Target, L-dopachrome isomerase from Panagrolaimidae: MPVVVFSTDRQLPKEFDQKFVEFLGKTLNKPPENIFVKINDNQRLTLGGTQSPQGTAILEIKAVGIFNPVSNAEFSQKISEHLSEEIQIPPQRILIEFIDLNPSFVGKAGTTIEKLLSRQ
Binder, starting design: DEEDEDEARARYAYIRILNELEEILFRILRVLRRNGVPVPDSVIRKLRRALEFIRERRNELTADV

Predicted complex (target, then binder):
């Protein structure tokens, strides 16, 4: 159950959302239907205090138990390549935060992820 | 339920262990690949299989959460 917050100053095409969720599912090895995505397009974003017509993106990717220095490097490469191909943002203007979640501190469906783990 | 809570903690601990093992095995394989000291191919293959198992198991346990 990843939670992804994607912010960009670009205006995103209509079909981006479904393509992005499918890409995230393959990359993170998660069913796409279990991925929460918040998309903030047309945002005021700066790098070093400047905006760019080439675009800027900031991602927060939150998940339980899949983030480590090795996998994060692989995730960063794949995600940056996908965004560069799909919306032409230079990799140098893409920042990704990987956030490991404690399942007892994440609520879903009226309970916690920790409780859902006991049901597996 | 106390039994459910113990089971959840055990599953999370197992997920954490598998995630740490993935990093460790990958780093070992990288060092062995760059090492000038010969390592038998059979050892490399066993380590790669272990890494694949760890990744698959971690991904399975985390798929629905």
């Amino acid at each position: 159950m990843p939670v992804v917050v994607f912010s960009t100053d670009r205006q995103l095409p209509k079909e981006f959302d479904q393509k992005f969720v499918e890409f995230l599912g393959k990359t993170l090895n998660k069913p796409p239907e279990n991925i929460f995505v918040k998309i903030n397009d047309n945002q005021r974003l700066t790098l070093g205090g400047t905006q760019s017509p080439q675009g800027t993106a900031i991602l927060e990717i939150k998940a339980v138990g899949i983030f480590n220095p090795v996998s994060n490097a692989e995730f960063s490469q794949k995600i940056s390549e996908h965004l560069s191909e799909e919306i032409q943002i230079p990799p140098q203007r893409i920042l990704i935060e990987f956030i490991d979640l404690n399942p007892s501190f994440v609520g879903k469906a009226g309970t916690t992820i920790e409780k859902l783990l006991s049901r597996q | 339920d106390e039994e459910d809570e113990d089971e959840a903690r055990a599953r999370y601990a197992y997920i954490r262990i598998l995630n740490e093992l993935e990093e460790i095995l990958f780093r070992i394989l990288r060092v062995l690949r760059r090492n000038g000291v010969p390592v038998p191919d059979s050892v490399i293959r066993k380590l790669r299989r272990a890494l694949e198992f760890i990744r698959e198991r971690r991904n399975e346990l985390t798929a629905d959460v």

Everything said here about structure or binding comes from computed prediction; none of it has been measured.

## Trial 1: p.Arg11Trp with p.Asn19Arg

Q: The starting design is the first reference. In its first helix, the side chain of binder Arg11 hydrogen-bonds to the backbone of target Leu117 and Gln120 and lies against both residues. Further along the helix, binder Asn19 sits against target Gly65 and Ile66. Its side chain hydrogen-bonds to the backbone of Phe67 and to Asn68, and its own backbone also bonds to Asn68. Suppose someone swapped in p.Arg11Trp and p.Asn19Arg together. Would that be an upgrade for binding?

A: No, a predicted downgrade, so the reference stays. The model gives no trustworthy placement for either new side chain, so new contacts can't be read. A likely reason is that both substitutions give up polar side chains that were hydrogen-bonding to the target, though this pair can't show which loss matters more.

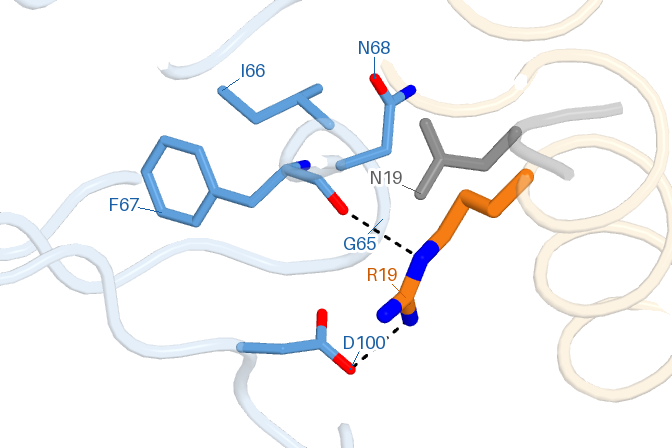
Close-up of p.Asn19Arg, with the old side chain in gray, the new one in orange and target residues Gly65, Ile66, Phe67, Asn68 and Asp100 in blue. The close-ups each come from a single predicted structure, whose polar contacts are dashed; the text goes by what most predictions agree on, which may be fewer bonds.

## Trial 2: p.Glu22Tyr

Q: Binder Glu22, one helical turn past Asn19, hydrogen-bonds to target Asn68. Does p.Glu22Tyr weaken the interaction between the binder and the target?

A: Yes, it is predicted to weaken it, and the reference is kept. The position of Tyr22 is too uncertain to describe. The probable cost is the bond to Asn68: tyrosine is larger and uncharged, and may not replace what the glutamate offered there.

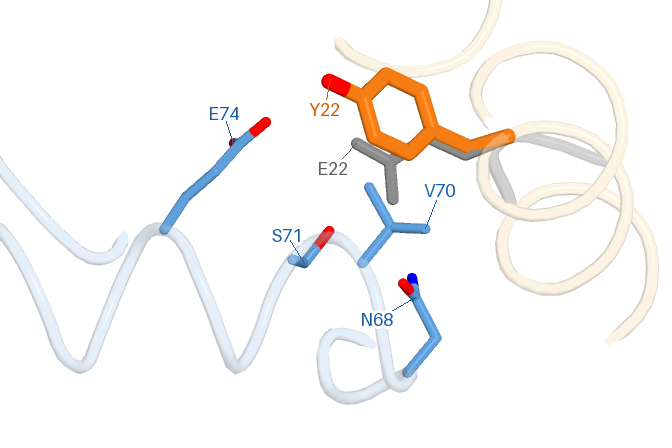
Close-up of p.Glu22Tyr near target residues Asn68, Val70, Ser71 and Glu74.

## Trial 3: p.Asn19Arg

Q: Here one half of the first trial is tested alone. Binder Asn19 still has its contacts with target Gly65 and Ile66 and its hydrogen bonds to Phe67 and Asn68. Does p.Asn19Arg hurt the binder's binding?

A: Yes, the prediction is that it hurts binding, and the reference doesn't change. Again the model can't place the arginine reliably. Since this is the only substitution, the loss belongs to position 19. Asparagine is small and polar, and a long, charged arginine probably can't fill the same space or keep the same bonds.

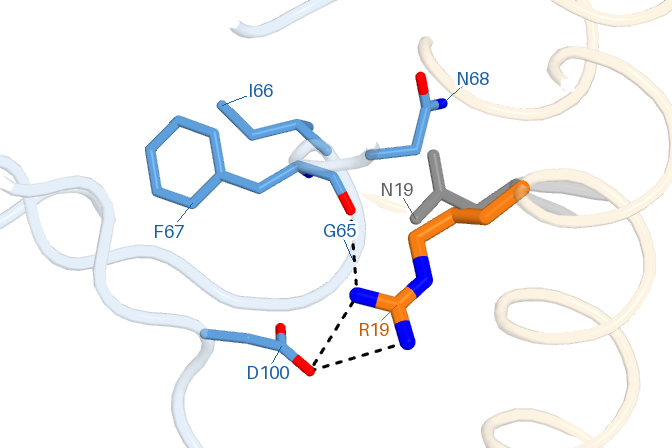
Close-up of p.Asn19Arg beside target residues Gly65, Ile66, Phe67, Asn68 and Asp100.

## Trial 4: p.Arg11Ser with p.Glu22Ala

Q: Two contacts of the first helix are trimmed at once: binder Arg11, bonded to the backbone of target Leu117 and Gln120, and binder Glu22, bonded to target Asn68. With respect to the target, does the variant with p.Arg11Ser and p.Glu22Ala bind more tightly than the reference?

A: No; binding is predicted to be weaker, and the reference stands. Neither new residue has a dependable position. Alanine can't make a side-chain hydrogen bond, so the link from position 22 to Asn68 must go, which probably contributes. How much the serine adds to the loss is unknown.

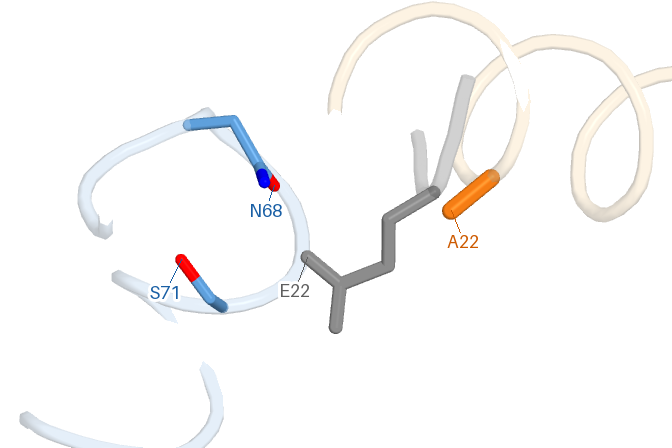
Close-up of p.Glu22Ala, the variant laid onto the earlier design's pose, with target residues Asn68 and Ser71.

## Trial 5: p.Arg11Ala with p.Arg27Gln

Q: Binder Arg11 has the bonds and contacts already described at target Leu117 and Gln120. Binder Arg27, later in the same helix, only grazes target Pro69. Suppose someone swapped in p.Arg11Ala and p.Arg27Gln. Would that be an upgrade for binding?

A: No, more of a wash by prediction, and the reference is retained. Ala11 still rests on Leu117, while Gln27 has no lasting contact with the target. Nearby, the side chain of binder Asn19 now bonds to the backbone of Gly65 instead of Phe67, and binder Tyr12 reaches Leu117. Perhaps the small nonpolar alanine suits Leu117 well enough to offset the lost arginine bonds.

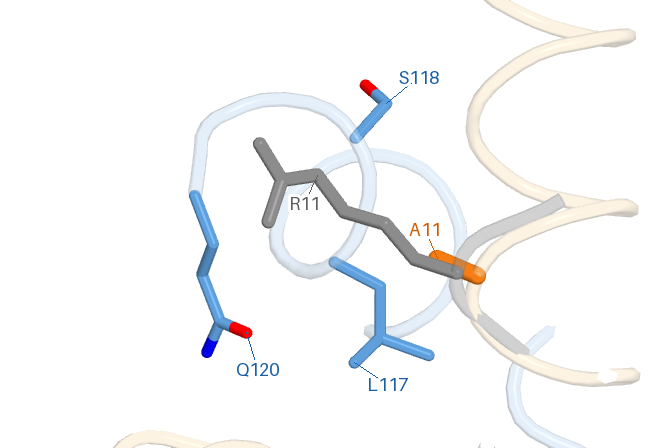
Close-up of p.Arg11Ala with target residues Leu117, Ser118 and Gln120.

## Trial 6: p.Phe26His

Q: Binder Phe26, toward the end of the first helix, lies against target Val70. Does p.Phe26His weaken the interaction between the binder and the target?

A: No, the interaction is predicted to be essentially unaffected, and the reference remains. His26 keeps the contact with Val70. Both side chains are aromatic rings, which may be why the exchange costs so little. Binder Glu22 does come close to target Glu74, a pairing of like charges, but any penalty doesn't show in the overall result.

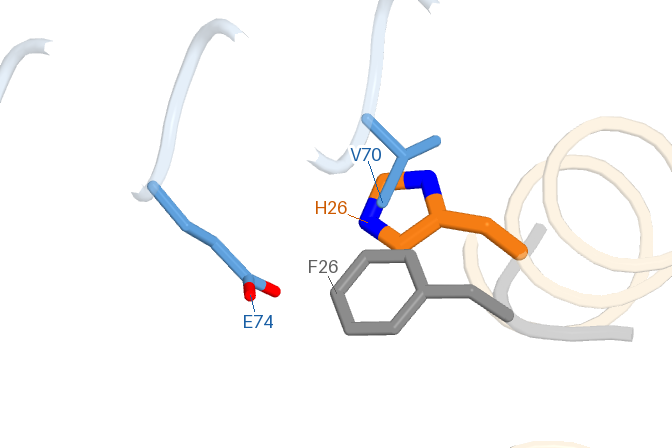
Close-up of p.Phe26His near target residues Val70 and Glu74.

## Trial 7: p.Glu23Tyr with p.Arg58Lys

Q: Binder Glu23 touches target Asn68, Pro69 and Val70. Binder Arg58, in the second helix, lies against target Ile66. Does the pair p.Glu23Tyr and p.Arg58Lys hurt the binder's binding?

A: No, binding is predicted to be essentially unchanged, and the reference carries on. Tyr23 meets the same three target residues, while Lys58 makes only faint contact with Gly65, Ile66 and Asn68. A gain at one position could be hiding a loss at the other, but this trial can't tell.

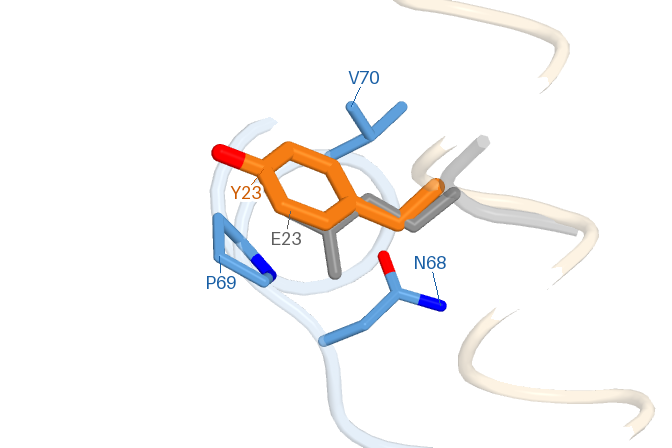
Close-up of p.Glu23Tyr with target residues Asn68, Pro69 and Val70.

## Trial 8: p.Tyr12Gln with p.Asn19Tyr

Q: Binder Tyr12 sits against target Val64 and Pro103, and binder Asn19 holds its place among target Gly65, Ile66, Phe67 and Asn68. With respect to the target, does the variant with p.Tyr12Gln and p.Asn19Tyr bind more tightly than the reference?

A: No; binding is expected to be weaker, so the reference is unchanged. The new side chains can't be positioned with any confidence. Glutamine lacks the aromatic ring that met Val64 and Pro103, and tyrosine is much bulkier than asparagine. Either change could contribute, and the trial doesn't separate them.

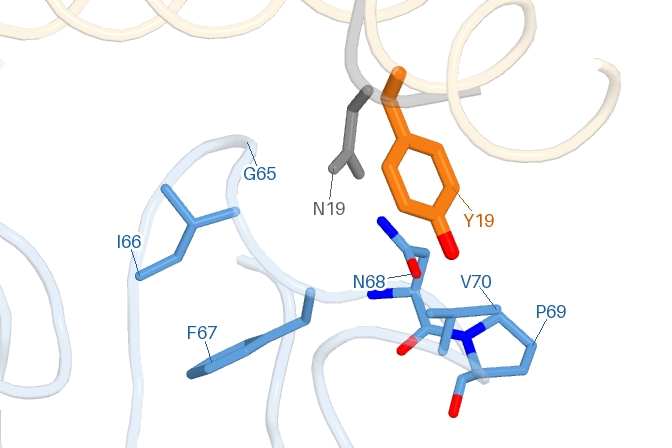
Close-up of p.Asn19Tyr, the variant laid onto the earlier design's pose, with target residues Gly65, Ile66, Phe67, Asn68, Pro69 and Val70.

## Trial 9: p.Arg11Val with p.Glu22Tyr

Q: Binder Arg11 is again bonded to the backbone of target Leu117 and Gln120, and binder Glu22 to target Asn68. Suppose someone swapped in p.Arg11Val and p.Glu22Tyr. Would that be an upgrade for binding?

A: No, a downgrade by prediction, and the reference holds. No reliable contacts can be given for Val11 or Tyr22. The tyrosine was already unfavorable by itself in trial 2, so losing the glutamate's bond to Asn68 is a reasonable suspect. The valine can't be judged from this result.

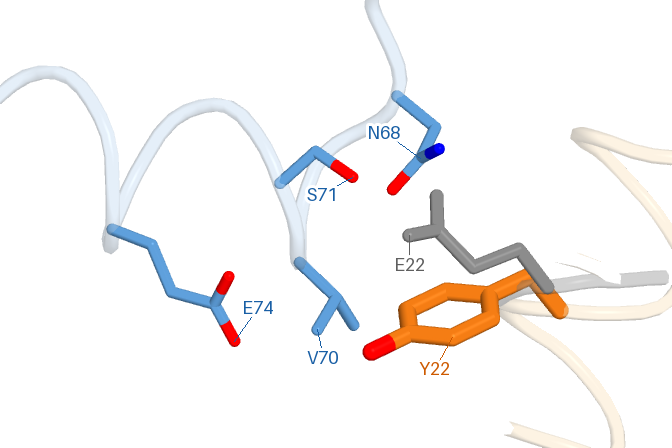
Close-up of p.Glu22Tyr with target residues Asn68, Val70, Ser71 and Glu74.

## Trial 10: p.Phe26His with p.Ala63Tyr

Q: Binder Phe26 lies against target Val70. Binder Ala63, near the end of the second helix, bonds through its backbone to target Asn34. Does combining p.Phe26His with p.Ala63Tyr weaken the interaction between the binder and the target?

A: No, the interaction is predicted to tighten, and this variant becomes the new reference. His26 stays on Val70, while Tyr63 covers target Asn29, Lys30 and Pro31. Because the histidine alone made no real difference in trial 6, the gain probably depends on the tyrosine, whose large aromatic side chain offers far more contact surface than alanine.

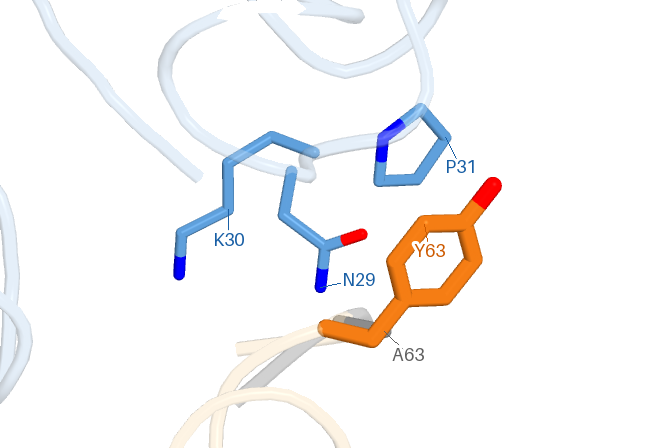
Close-up of p.Ala63Tyr with target residues Asn29, Lys30 and Pro31.

## Trial 11: p.Glu22Tyr

Q: In the new reference, binder Glu22 bonds to target Asn68 and touches Val70, but also sits near the like-charged Glu74. Does p.Glu22Tyr hurt the binder's binding in this setting?

A: Yes, it is predicted to hurt binding, and the reference from trial 10 stays. This time the placement is clear: Tyr22 keeps Val70 but has no bond to Asn68. Binder Tyr12 gains a hydrogen bond to target Asp100, which evidently doesn't compensate. The lost polar link to Asn68 again looks like the likeliest cause, even though the substitution also removes a like-charge pairing.

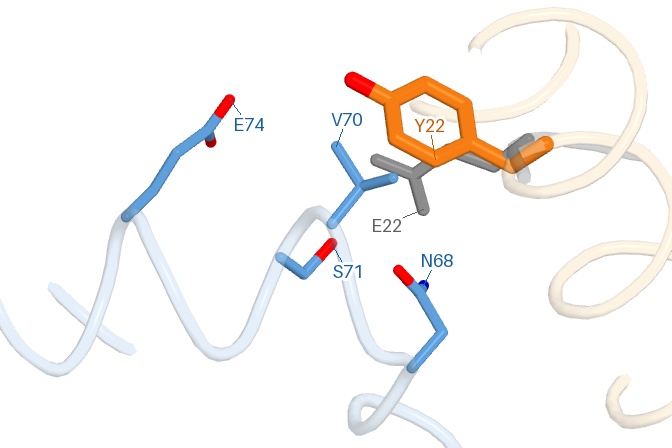
Close-up of p.Glu22Tyr near target residues Asn68, Val70, Ser71 and Glu74.

## Trial 12: p.Asp4Glu with p.Arg55Leu

Q: Binder Asp4, near the start of the first helix, just reaches target Ser118. Binder Arg55, in the second helix, forms a salt bridge with target Glu74. With respect to the target, does the variant with p.Asp4Glu and p.Arg55Leu bind more tightly than the reference?

A: No; binding is predicted to be weaker, and the reference is kept. Glu4 makes the same marginal contact as before, but Leu55 has no steady partner. Leucine carries no charge to pair with Glu74, so the missing salt bridge is the more likely cause, though neither substitution is tested alone.

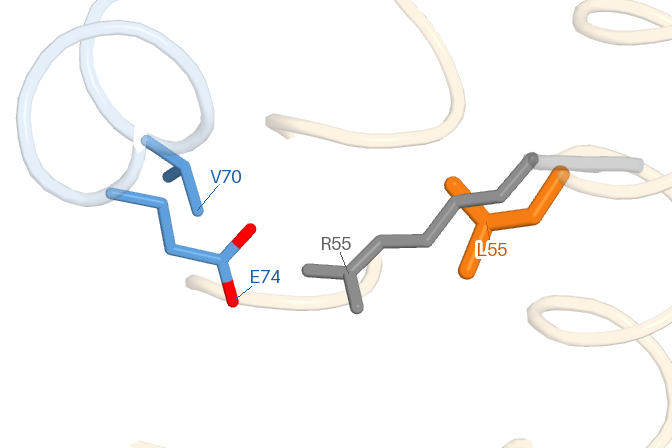
Close-up of p.Arg55Leu with target residues Val70 and Glu74.

## Trial 13: p.Arg11Val with p.Asp64Asn

Q: In the reference, the side chain of binder Arg11 bonds to the backbone of target Gln120 and lies against that residue. Binder Asp64, in the tail after the second helix, lightly touches target Pro31 and Gln120. Suppose someone swapped in p.Arg11Val and p.Asp64Asn. Would that be an upgrade for binding?

A: Yes, a predicted upgrade, and both substitutions enter the reference. Val11 now sits on target Leu117, and Asn64 makes light contact with Pro31 and Leu116. Matching a nonpolar valine to a nonpolar leucine may help, but the two changes arrive together and the credit can't be divided.

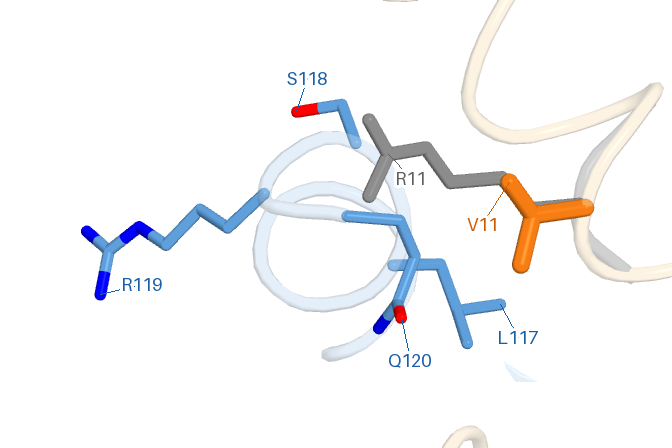
Close-up of p.Arg11Val with target residues Leu117, Ser118, Arg119 and Gln120.

## Trial 14: p.Glu5Ala

Q: Binder Glu5 had a salt bridge with target Lys115 in the starting design, but in the current reference it has no steady contact with the target. Does p.Glu5Ala weaken the interaction between the binder and the target?

A: No, the interaction is predicted to tighten, and Ala5 joins the reference. The alanine touches nothing on the target either. Elsewhere, binder Tyr12 gains target Asn102, binder Val65 loses Ile113, and binder Glu22 is no longer crowded by Glu74. These scattered shifts don't clearly explain the improvement.

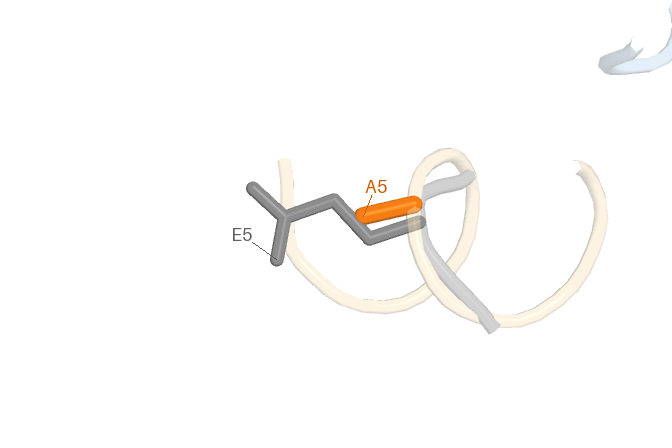
Close-up of p.Glu5Ala, where no target residue is close enough to be drawn.

## Trial 15: p.Glu23Val

Q: Binder Glu23 now lies against target Pro69. Does p.Glu23Val hurt the binder's binding?

A: No, it is predicted to help, and the variant becomes the reference. Val23 sits against target Asn68 and Val70. A nonpolar side chain probably suits Val70 better than a charged one does, and here no other substitution shares the credit.

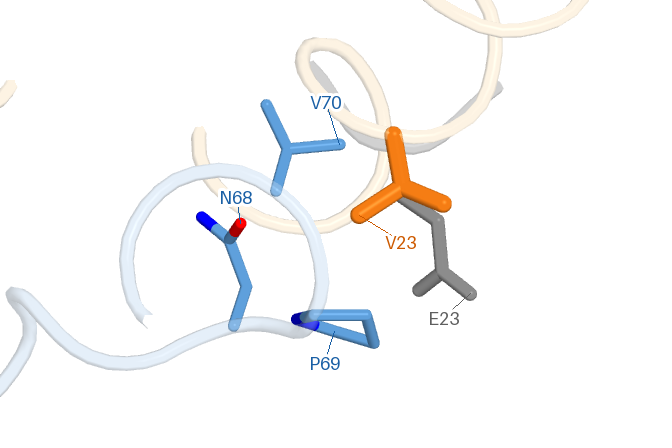
Close-up of p.Glu23Val with target residues Asn68, Pro69 and Val70.

## Trial 16: p.Arg9Asn with p.Thr62Arg

Q: Binder Arg9 makes slight contact with target Glu114. Binder Thr62, in the second helix, bonds through its backbone to target Lys30 and rests on Gly65 and Ile66. With respect to the target, does the variant with p.Arg9Asn and p.Thr62Arg bind more tightly than the reference?

A: No; binding is predicted to be far weaker, and the reference from trial 15 stays. Neither new residue can be placed with confidence. Arginine is much larger than threonine and shares its positive charge with Lys30, so position 62 is the stronger suspect, but the pair leaves that unproven.

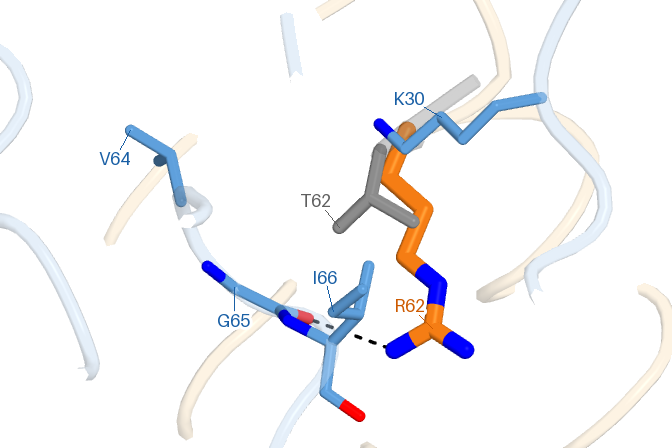
Close-up of p.Thr62Arg near target residues Lys30, Val64, Gly65 and Ile66.

## Trial 17: p.Val39Arg

Q: Binder Val39 lies in the loop between the two helices and has no steady contact with the target. Suppose someone swapped in p.Val39Arg. Would that be an upgrade for binding?

A: No, more of a wash by prediction, and the reference is unchanged. Arg39 finds no steady contact either, which fits a position away from the interface.

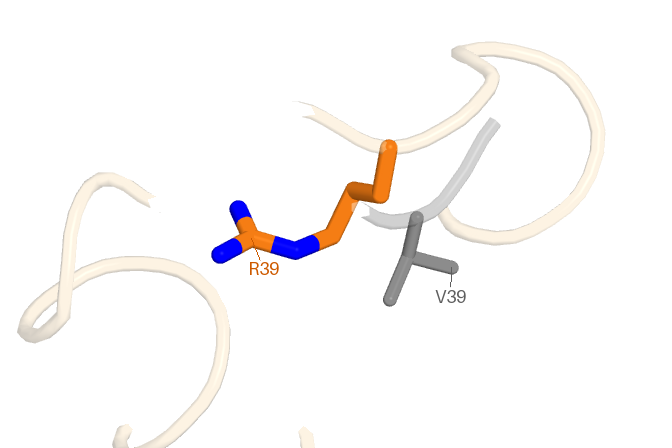
Close-up of p.Val39Arg, where no target residue is close enough to be drawn.

## The best design

Q: Which design comes out ahead overall?

A: The variant from trial 15, predicted to bind far better than the starting design. It carries p.Glu5Ala, p.Arg11Val, p.Glu23Val, p.Phe26His, p.Ala63Tyr and p.Asp64Asn.

Final design: DEEDADEARAVYAYIRILNELEVILHRILRVLRRNGVPVPDSVIRKLRRALEFIRERRNELTYNV

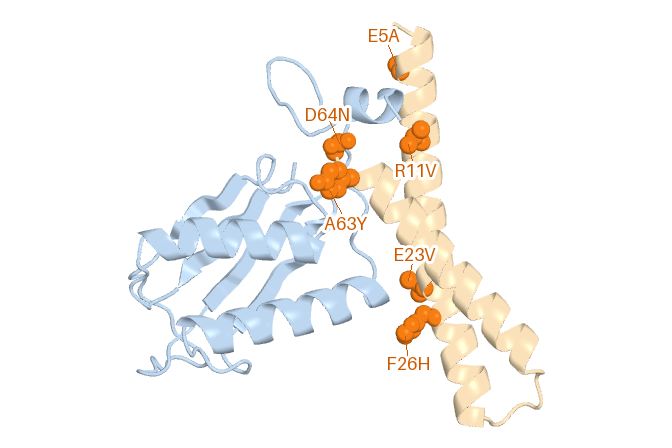
The whole final complex, with the target in pale blue, the binder in pale orange and the side chains that differ from the start as orange spheres.

## What this target favors

Q: What does this target want from a binder?

A: The predictions favor a first helix that mixes nonpolar contacts with a few exact polar ones. Position 19 favors a small polar asparagine, which bonds to target Asn68 and the backbone of Gly65; arginine alone is unfavorable, and tyrosine fails in company with another change. Position 22 favors glutamate, bonded to Asn68. Tyrosine is worse there in both settings, and alanine is worse when paired with a change at position 11.

Nonpolar side chains suit the ground between these points. Valine at position 23 meets Val70 and helps by itself. Valine at position 11 meets Leu117, though its gain came together with p.Asp64Asn. An aromatic ring at position 26 holds Val70, with phenylalanine and histidine about equal. Tyr12 covers Val64, Asn102 and Pro103, and is probably best left aromatic.

On the second helix, Arg55 offers a positive charge to Glu74, and losing it is a likely but unisolated cost. Position 62 favors the compact threonine beside Gly65 and Ile66, with the same doubt about its arginine variant. Position 63 favors a tyrosine over Asn29, Lys30 and Pro31.

What to avoid, then, is bulk or misplaced charge at positions 19 and 62, and the loss of polar partners for Asn68 and Glu74. Position 39 looks free to vary, and the benefit of alanine at position 5 is a prediction that the contacts leave unexplained.